Designing a minibinder against a Bradyrhizobium DUF1476 protein

The surface that the binder covers is a stretch of helices and an adjoining loop, where nonpolar side chains lie among charged ones. It belongs to a DUF1476 domain-containing protein from an unclassified Bradyrhizobium.

Target sequence: MTTFDKREEAFEKKFALEADLKFKAEARGNRLFALWAAEQLGLTGDAAVAYAKEQLAAVFAEGGETAVIRKITGDFAAKGLNFTPDNIRIRWREFFAEALAQLKTGG

Starting binder, 65 residues: QPPPSKAIKAIMFLYNTYYDNESEEMEELKEVLEDWEKAGGKNQEEIEKKAIKALIRFILTHILN

The structures and binding effects described here may be believable, but all are computed and none is measured. Each step edits the template, meaning the best design so far, and is compared with it. Target residues are always labelled as such; all others are the binder's.

What does p.Leu55Glu do in the binder's third helix?

Prediction: It comes out far behind. Leu55 rests against target Phe60, whereas the variant has no reliable modelled placement. A carboxylate is probably a poor partner for that nonpolar ring.

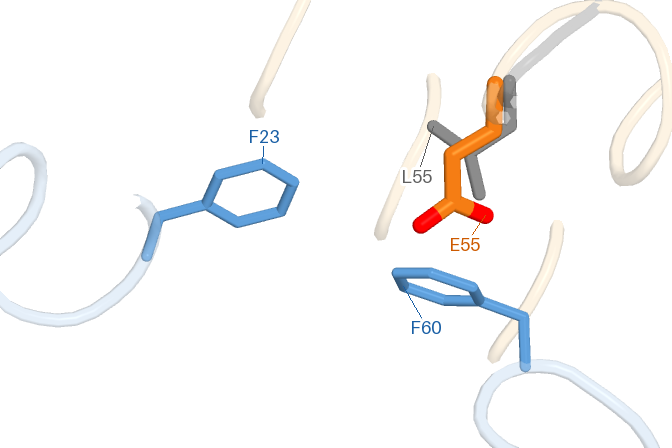
The p.Leu55Glu variant is overlaid on the template's pose near target Phe23 and Phe60, with the old side chain gray, the new one orange and target residues blue. Throughout, dashed lines are the polar contacts of just the one model drawn; the text counts only contacts that most of the models share.

How does p.Ile56Tyr, one position along, compare?

Prediction: It ranks much lower. Ile56 fits against target Leu56 and Ala57, and with tyrosine the binding arrangement becomes uncertain. The long ring may be too bulky for this spot.

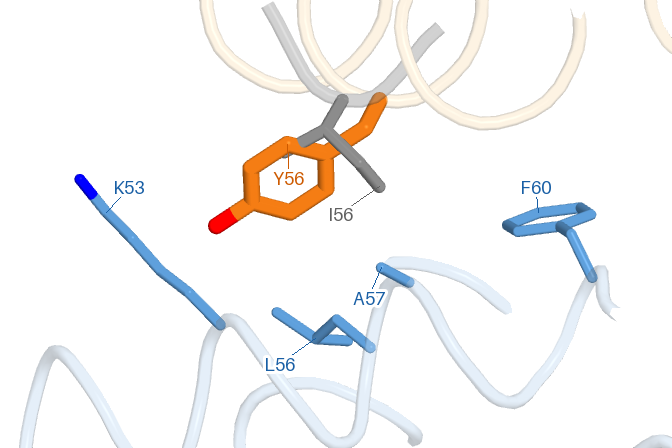
The p.Ile56Tyr edit is shown with target Lys53, Leu56, Ala57 and Phe60.

What follows from p.Tyr18Ser, in the loop after the first helix?

Prediction: The edit is computed to be strongly unfavorable. Tyr18 hydrogen-bonds to target Asp20, while serine makes no lasting contact, presumably because its hydroxyl cannot reach as far. Ile52 also leaves target Phe60, and Ile63 shifts from target Lys24 to Phe23.

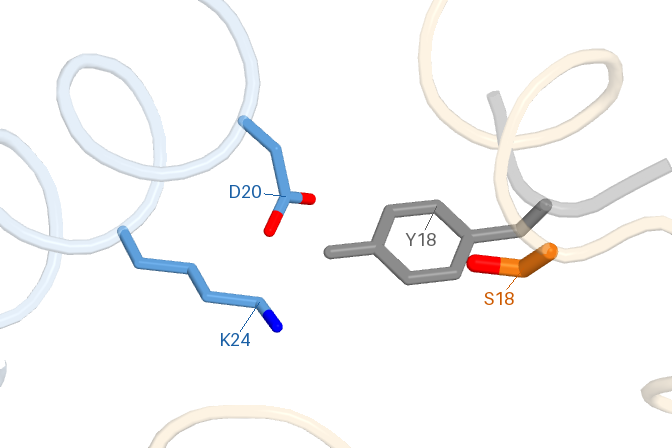
The p.Tyr18Ser edit appears beside target Asp20 and Lys24.

How does p.Leu60Glu fare in the third helix?

Prediction: It comes out ahead. Leucine lies against target Lys53 and Leu56. Glutamate gives up the latter but stays against the lysine and forms a salt bridge with it, a pairing of charges that likely explains the gain. This variant becomes the template.

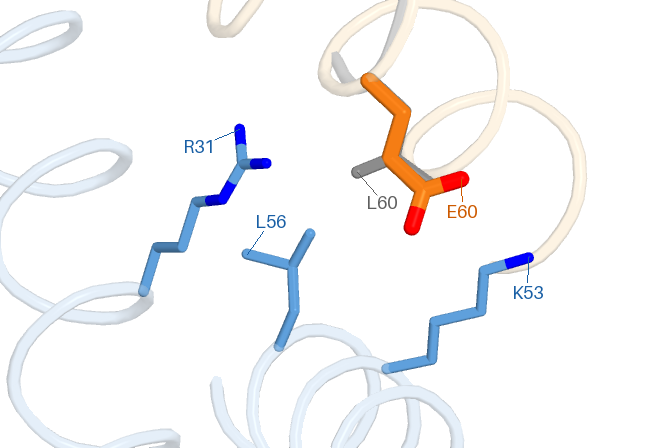
Target Arg31, Lys53 and Leu56 are drawn around p.Leu60Glu.

What about p.Glu60Trp at the same position?

Prediction: The ranking is about level. The salt bridge goes, but tryptophan spreads over target Arg31, Val49, Ala52, Lys53 and Leu56. Broad packing seems able to stand in for the charge pair. The template keeps Glu60.

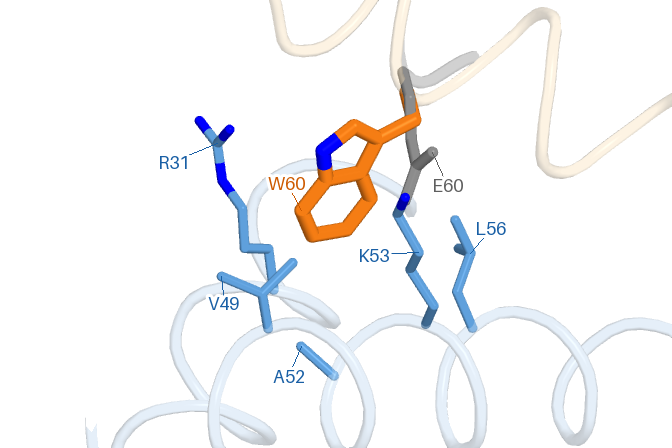
The p.Glu60Trp edit is shown with target Arg31, Val49, Ala52, Lys53 and Leu56.

How does p.Phe13His/p.Leu14Trp/p.Leu55Ile/p.Ile56Ser perform?

Prediction: It falls far behind, with no dependable placement. In the template, Phe13 covers target Ala19, Asp20 and Phe23, and Leu14 also meets target Phe23. Leu55 and Ile56 supply the third helix's nonpolar contacts seen earlier. Added polarity and altered shape could both hurt, but no edit can be singled out.

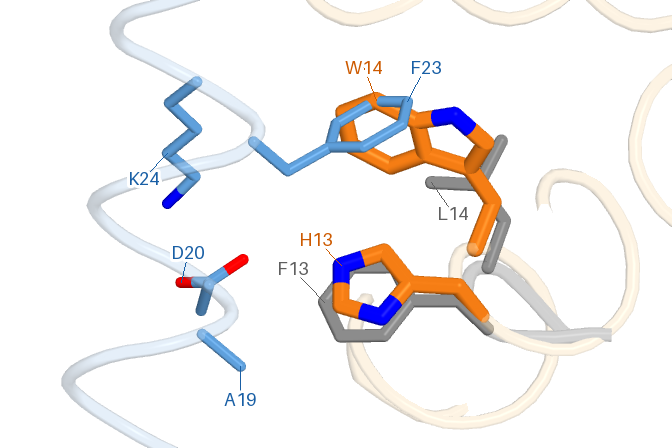
The p.Phe13His/p.Leu14Trp edits are overlaid on the template's pose near target Ala19, Asp20, Phe23 and Lys24.

Where does p.Phe13Leu/p.Glu48Gln/p.Leu55Ile/p.Glu60Ile rank?

Prediction: It ranks far lower, and its position on the target is unresolved. The edits remove Phe13's ring, reshape the side chain facing target Phe60 and eliminate the acid paired with target Lys53. Glu48 only grazes target Phe60 to begin with. Their separate effects are unknown.

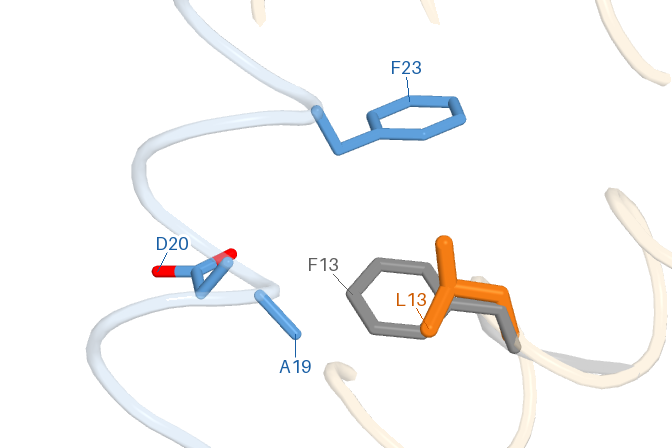
The p.Phe13Leu edit is overlaid on the template's pose beside target Ala19, Asp20 and Phe23.

What is the effect of p.Leu14Ala in the first helix?

Prediction: It is computed to be roughly neutral. Alanine loses leucine's contact with target Phe23, and Ile52 leaves target Phe60. Meanwhile Tyr18 settles against target Asp20 and Phe23, and Ile56 reaches target Phe60, which may compensate. Leu14 looks dispensable, though it stays in the template.

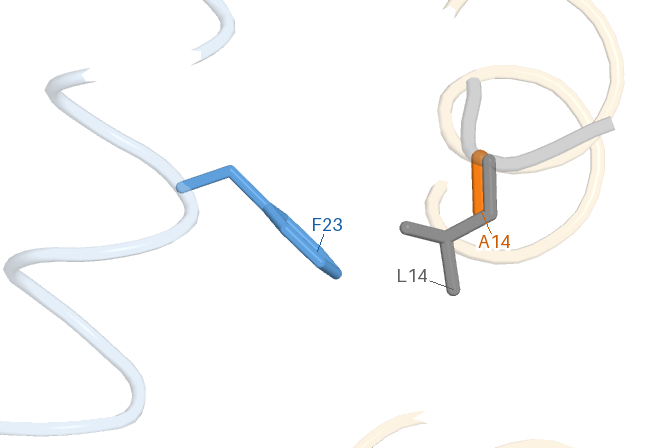
The p.Leu14Ala edit is shown next to target Phe23.

How does p.Leu55Ala compare with the template?

Prediction: This edit is computed to be highly unfavorable. Alanine has no stable contact with the target, and Ile52 also loses target Phe60. Together with the glutamate result, this suggests that position 55 needs a nonpolar side chain long enough to reach the ring.

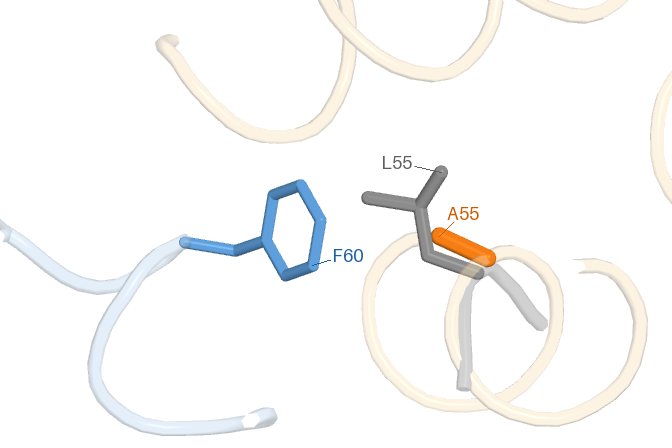
The p.Leu55Ala edit is shown next to target Phe60.

What happens with p.Tyr18Leu/p.Glu48Gly/p.Leu55Gly/p.Leu64Arg?

Prediction: It ranks much lower, without a trustworthy bound arrangement. Tyr18's hydroxyl and Leu55's side chain disappear, and glycines can loosen a helix. Arginine also puts positive charge where Leu64 lies against target Ala27, Arg28 and Arg31. Any of these could contribute.

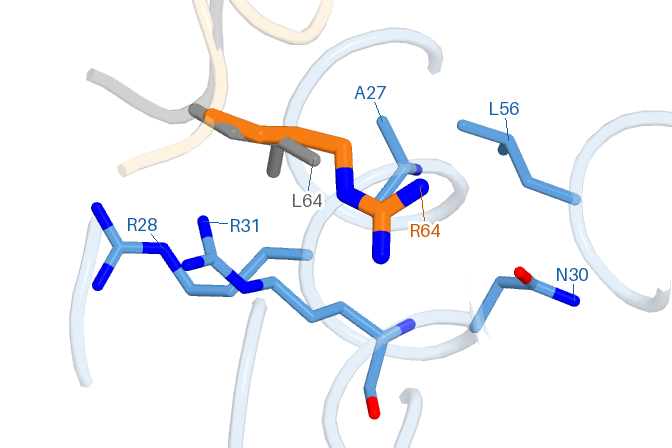
The p.Leu64Arg edit is overlaid on the template's pose near target Ala27, Arg28 and Arg31.

How does p.Lys6Phe/p.Leu14His/p.Ile63Phe/p.Leu64Met fare?

Prediction: It comes out well behind and cannot be placed with confidence. Phenylalanine cannot reproduce Lys6's side-chain hydrogen bond to the backbone of target Val59. The other edits alter residues that meet target Phe23, Lys24 and the patch around Arg28, so the cause remains open.

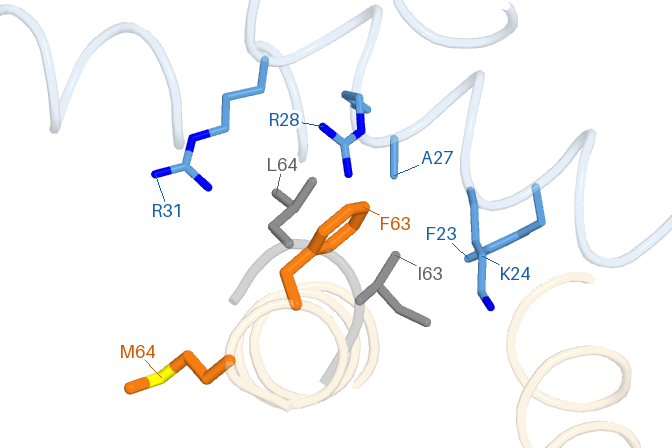
The p.Ile63Phe/p.Leu64Met edits are overlaid on the template's pose near target Phe23, Lys24, Ala27, Arg28 and Arg31.

What does p.Lys53Glu/p.Ile59Thr do in the third helix?

Prediction: The pair ranks higher and becomes the template. Position 53 has no persistent target contact before or after. Thr59 keeps isoleucine's contacts with target Leu56 and Phe60 but loses target Phe23, which Ile63 picks up. Ile56 gains target Phe60 as Ala10 and Ile52 leave it, Glu60 packs less against target Lys53, and Lys6 gains a backbone hydrogen bond with target Glu62. Repacking or the charge reversal may help, but neither edit is tested alone.

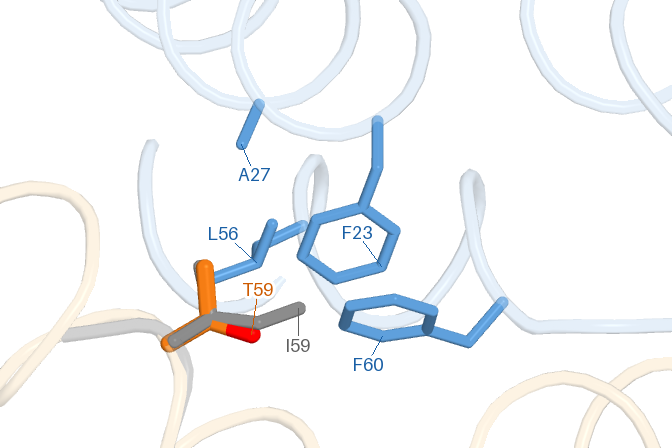
The p.Ile59Thr edit is shown with target Phe23, Ala27, Leu56 and Phe60.

What comes of p.Ser5Thr, just before the first helix?

Prediction: The ranking hardly moves. Serine only brushes target Glu62, while threonine rests against it. This peripheral contact seems to add little, and Ser5 stays.

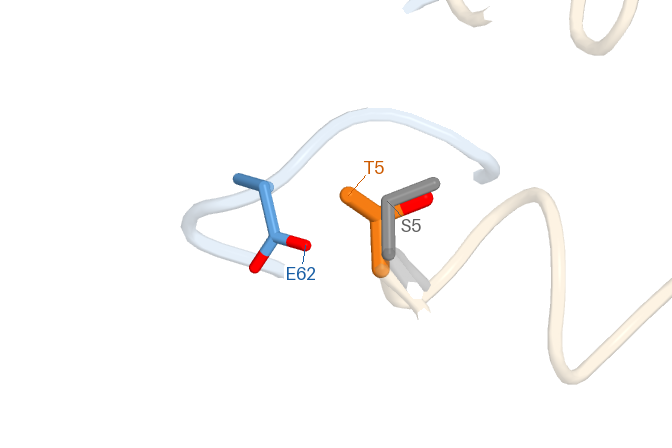
The p.Ser5Thr edit appears beside target Glu62.

And p.Ile8Met/p.Ile11Val, within the first helix?

Prediction: The variant comes out about even. Neither position holds a contact with the target before or after, and both remain nonpolar, which may explain the tolerance. The template is unchanged.

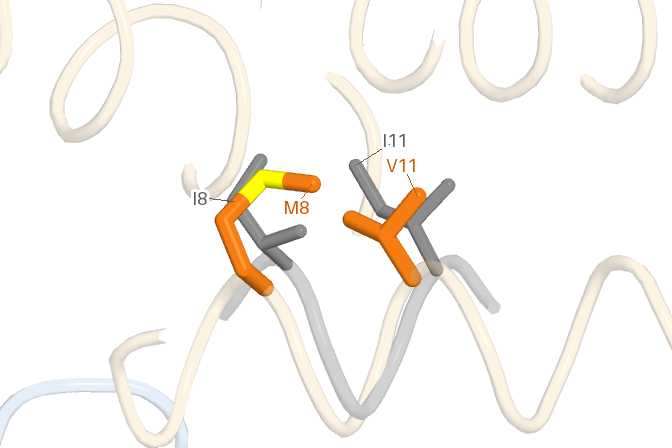
The p.Ile8Met/p.Ile11Val edits are shown, with no target residue near enough to draw.

How does p.Ala10Pro/p.Phe13Asn/p.Leu14Val/p.Leu64Val rank?

Prediction: It ranks far lower. Pro10 meets target Phe60 more fully than alanine, and both valines keep their packing partners. However, Asn13 loses Phe13's hold on target Ala19, Asp20 and Phe23. Hydrogen bonds also vanish between position 64's backbone and target Arg31, and between Lys6 and target Val59 and Glu62. The missing ring and a proline-distorted helix are both plausible causes.

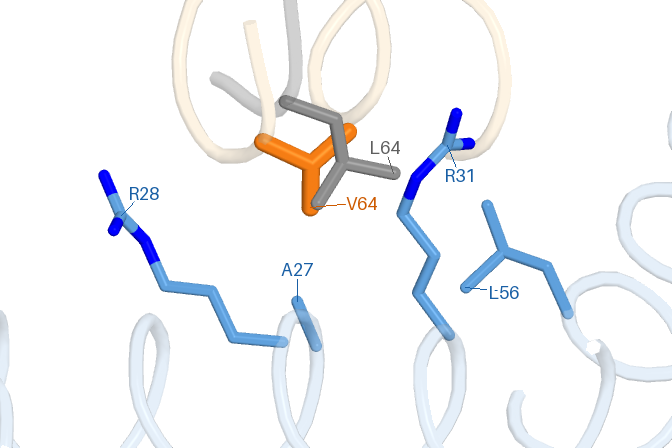
The p.Leu64Val edit is shown with target Ala27, Arg28, Arg31 and Leu56.

What does p.Leu64Lys do near the binder's C-terminus?

Prediction: It is computed to be very unfavorable. Leu64 nestles against target Ala27, Arg28 and Arg31, and its backbone hydrogen-bonds to the last of these. Lysine merely skims target Arg28, probably repelled by the arginines. New packing of Glu60 on target Lys53 and Asn65 on target Arg31 does not make up the loss.

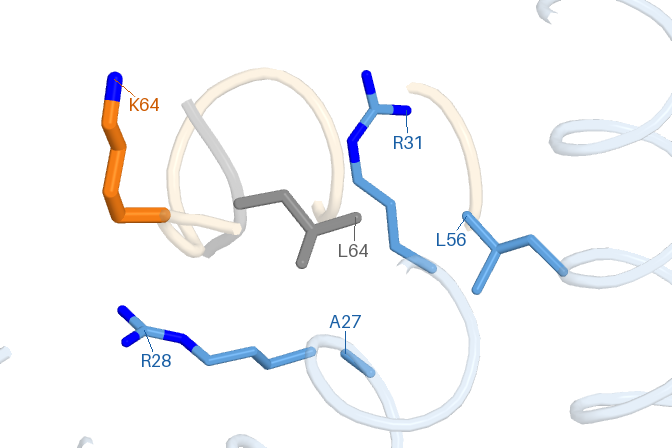
Target Ala27, Arg28, Arg31 and Leu56 are drawn around p.Leu64Lys.

How does p.Lys6Ile fare, early in the first helix?

Prediction: It comes out behind. Isoleucine lies against target Phe60 and Glu62, but the hydrogen bonds with target Val59 and Glu62 are gone. Ala10 regains target Phe60 while Ile56 loses it. The position appears to prefer a hydrogen-bond donor to added nonpolar contact.

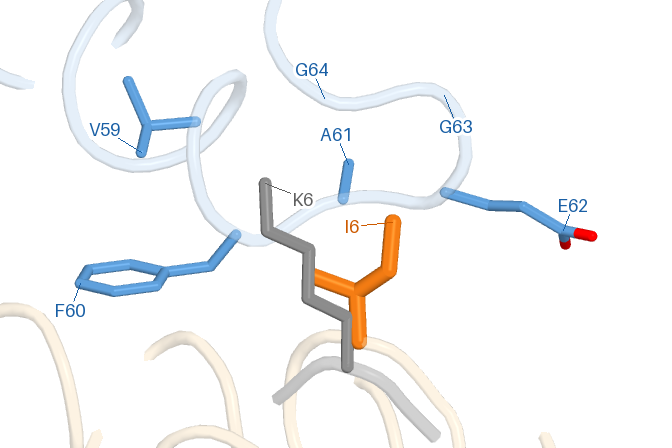
The p.Lys6Ile edit is shown with target Val59, Phe60, Ala61 and Glu62.

What is the result of p.Lys6Arg/p.Ile56Val/p.Thr59Ile/p.Asn65Pro?

Prediction: It ranks about the same, so the template stands. Arg6 hydrogen-bonds to the backbone of target Val59 and Ala61 and touches target Gly64, giving up the bond to target Glu62. Val56 loses target Phe60, Ile59 recovers target Phe23, and position 65 stays uninvolved. Ala10 and Glu60 regain packing on target Phe60 and Lys53 respectively, while Thr17 leaves target Asp20. Gains and losses may cancel.

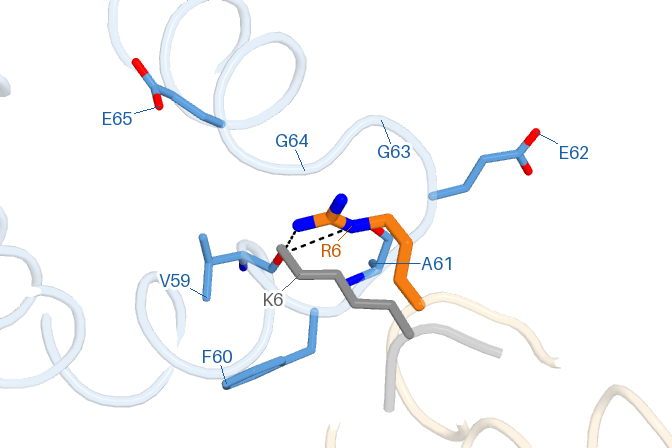
The p.Lys6Arg edit is shown with target residues Val59 through Glu65.

How does p.Lys6Arg/p.Tyr19Phe/p.Asp20Lys/p.Ile56Val compare?

Prediction: It comes out ahead and becomes the template. Arg6 again bonds to the backbone of target Val59 and Ala61, and lies against target Phe60, Glu62 and Gly64. Val56 keeps isoleucine's contacts with target Lys53, Leu56, Ala57 and Phe60, and Glu60 gains target Leu56. Loop positions 19 and 20 make no lasting target contact in either form. Since Arg6 and Val56 also occur in the previous, neutral step, the gain may depend on the accompanying residues.

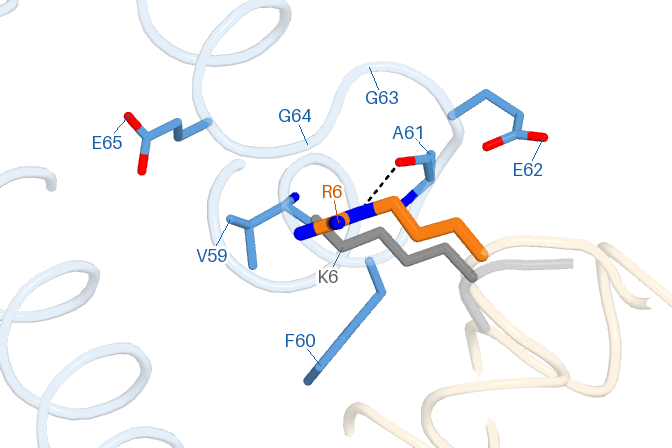
Target residues Val59 through Glu65 are drawn around p.Lys6Arg in this variant.

That variant is the best overall. It carries p.Lys6Arg/p.Tyr19Phe/p.Asp20Lys/p.Lys53Glu/p.Ile56Val/p.Ile59Thr/p.Leu60Glu, ranks far above the starting binder and has a confidently predicted interface.

Final binder: QPPPSRAIKAIMFLYNTYFKNESEEMEELKEVLEDWEKAGGKNQEEIEKKAIEALVRFTETHILN

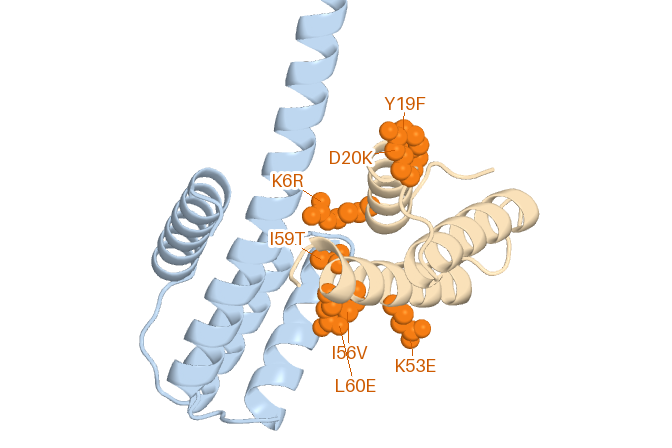
The whole final complex shows the target in pale blue, the binder in pale orange and side chains that differ from the start as orange spheres.

The predictions favor a nonpolar center over target Phe23, Leu56, Ala57 and Phe60. It is built from leucine at binder position 55 and a compact isoleucine or valine at 56, supported by Ile52, Thr59 and Ile63. Phe13 is worth keeping over target Ala19 and Phe23, although it is only ever replaced alongside other edits. Leu14 can shrink with little computed effect.

Around that center, the predictions favor a long donor, lysine or arginine, at position 6 for the backbone near target Val59, and tyrosine at 18 to reach target Asp20. Position 60 does well with glutamate facing target Lys53, or about as well with tryptophan, and 64 favors leucine against target Ala27, Arg28 and Arg31. They disfavor an acidic or very small side chain at 55, a bulky ring at 56, a short side chain at 18, a purely nonpolar one at 6 and a positive charge at 64.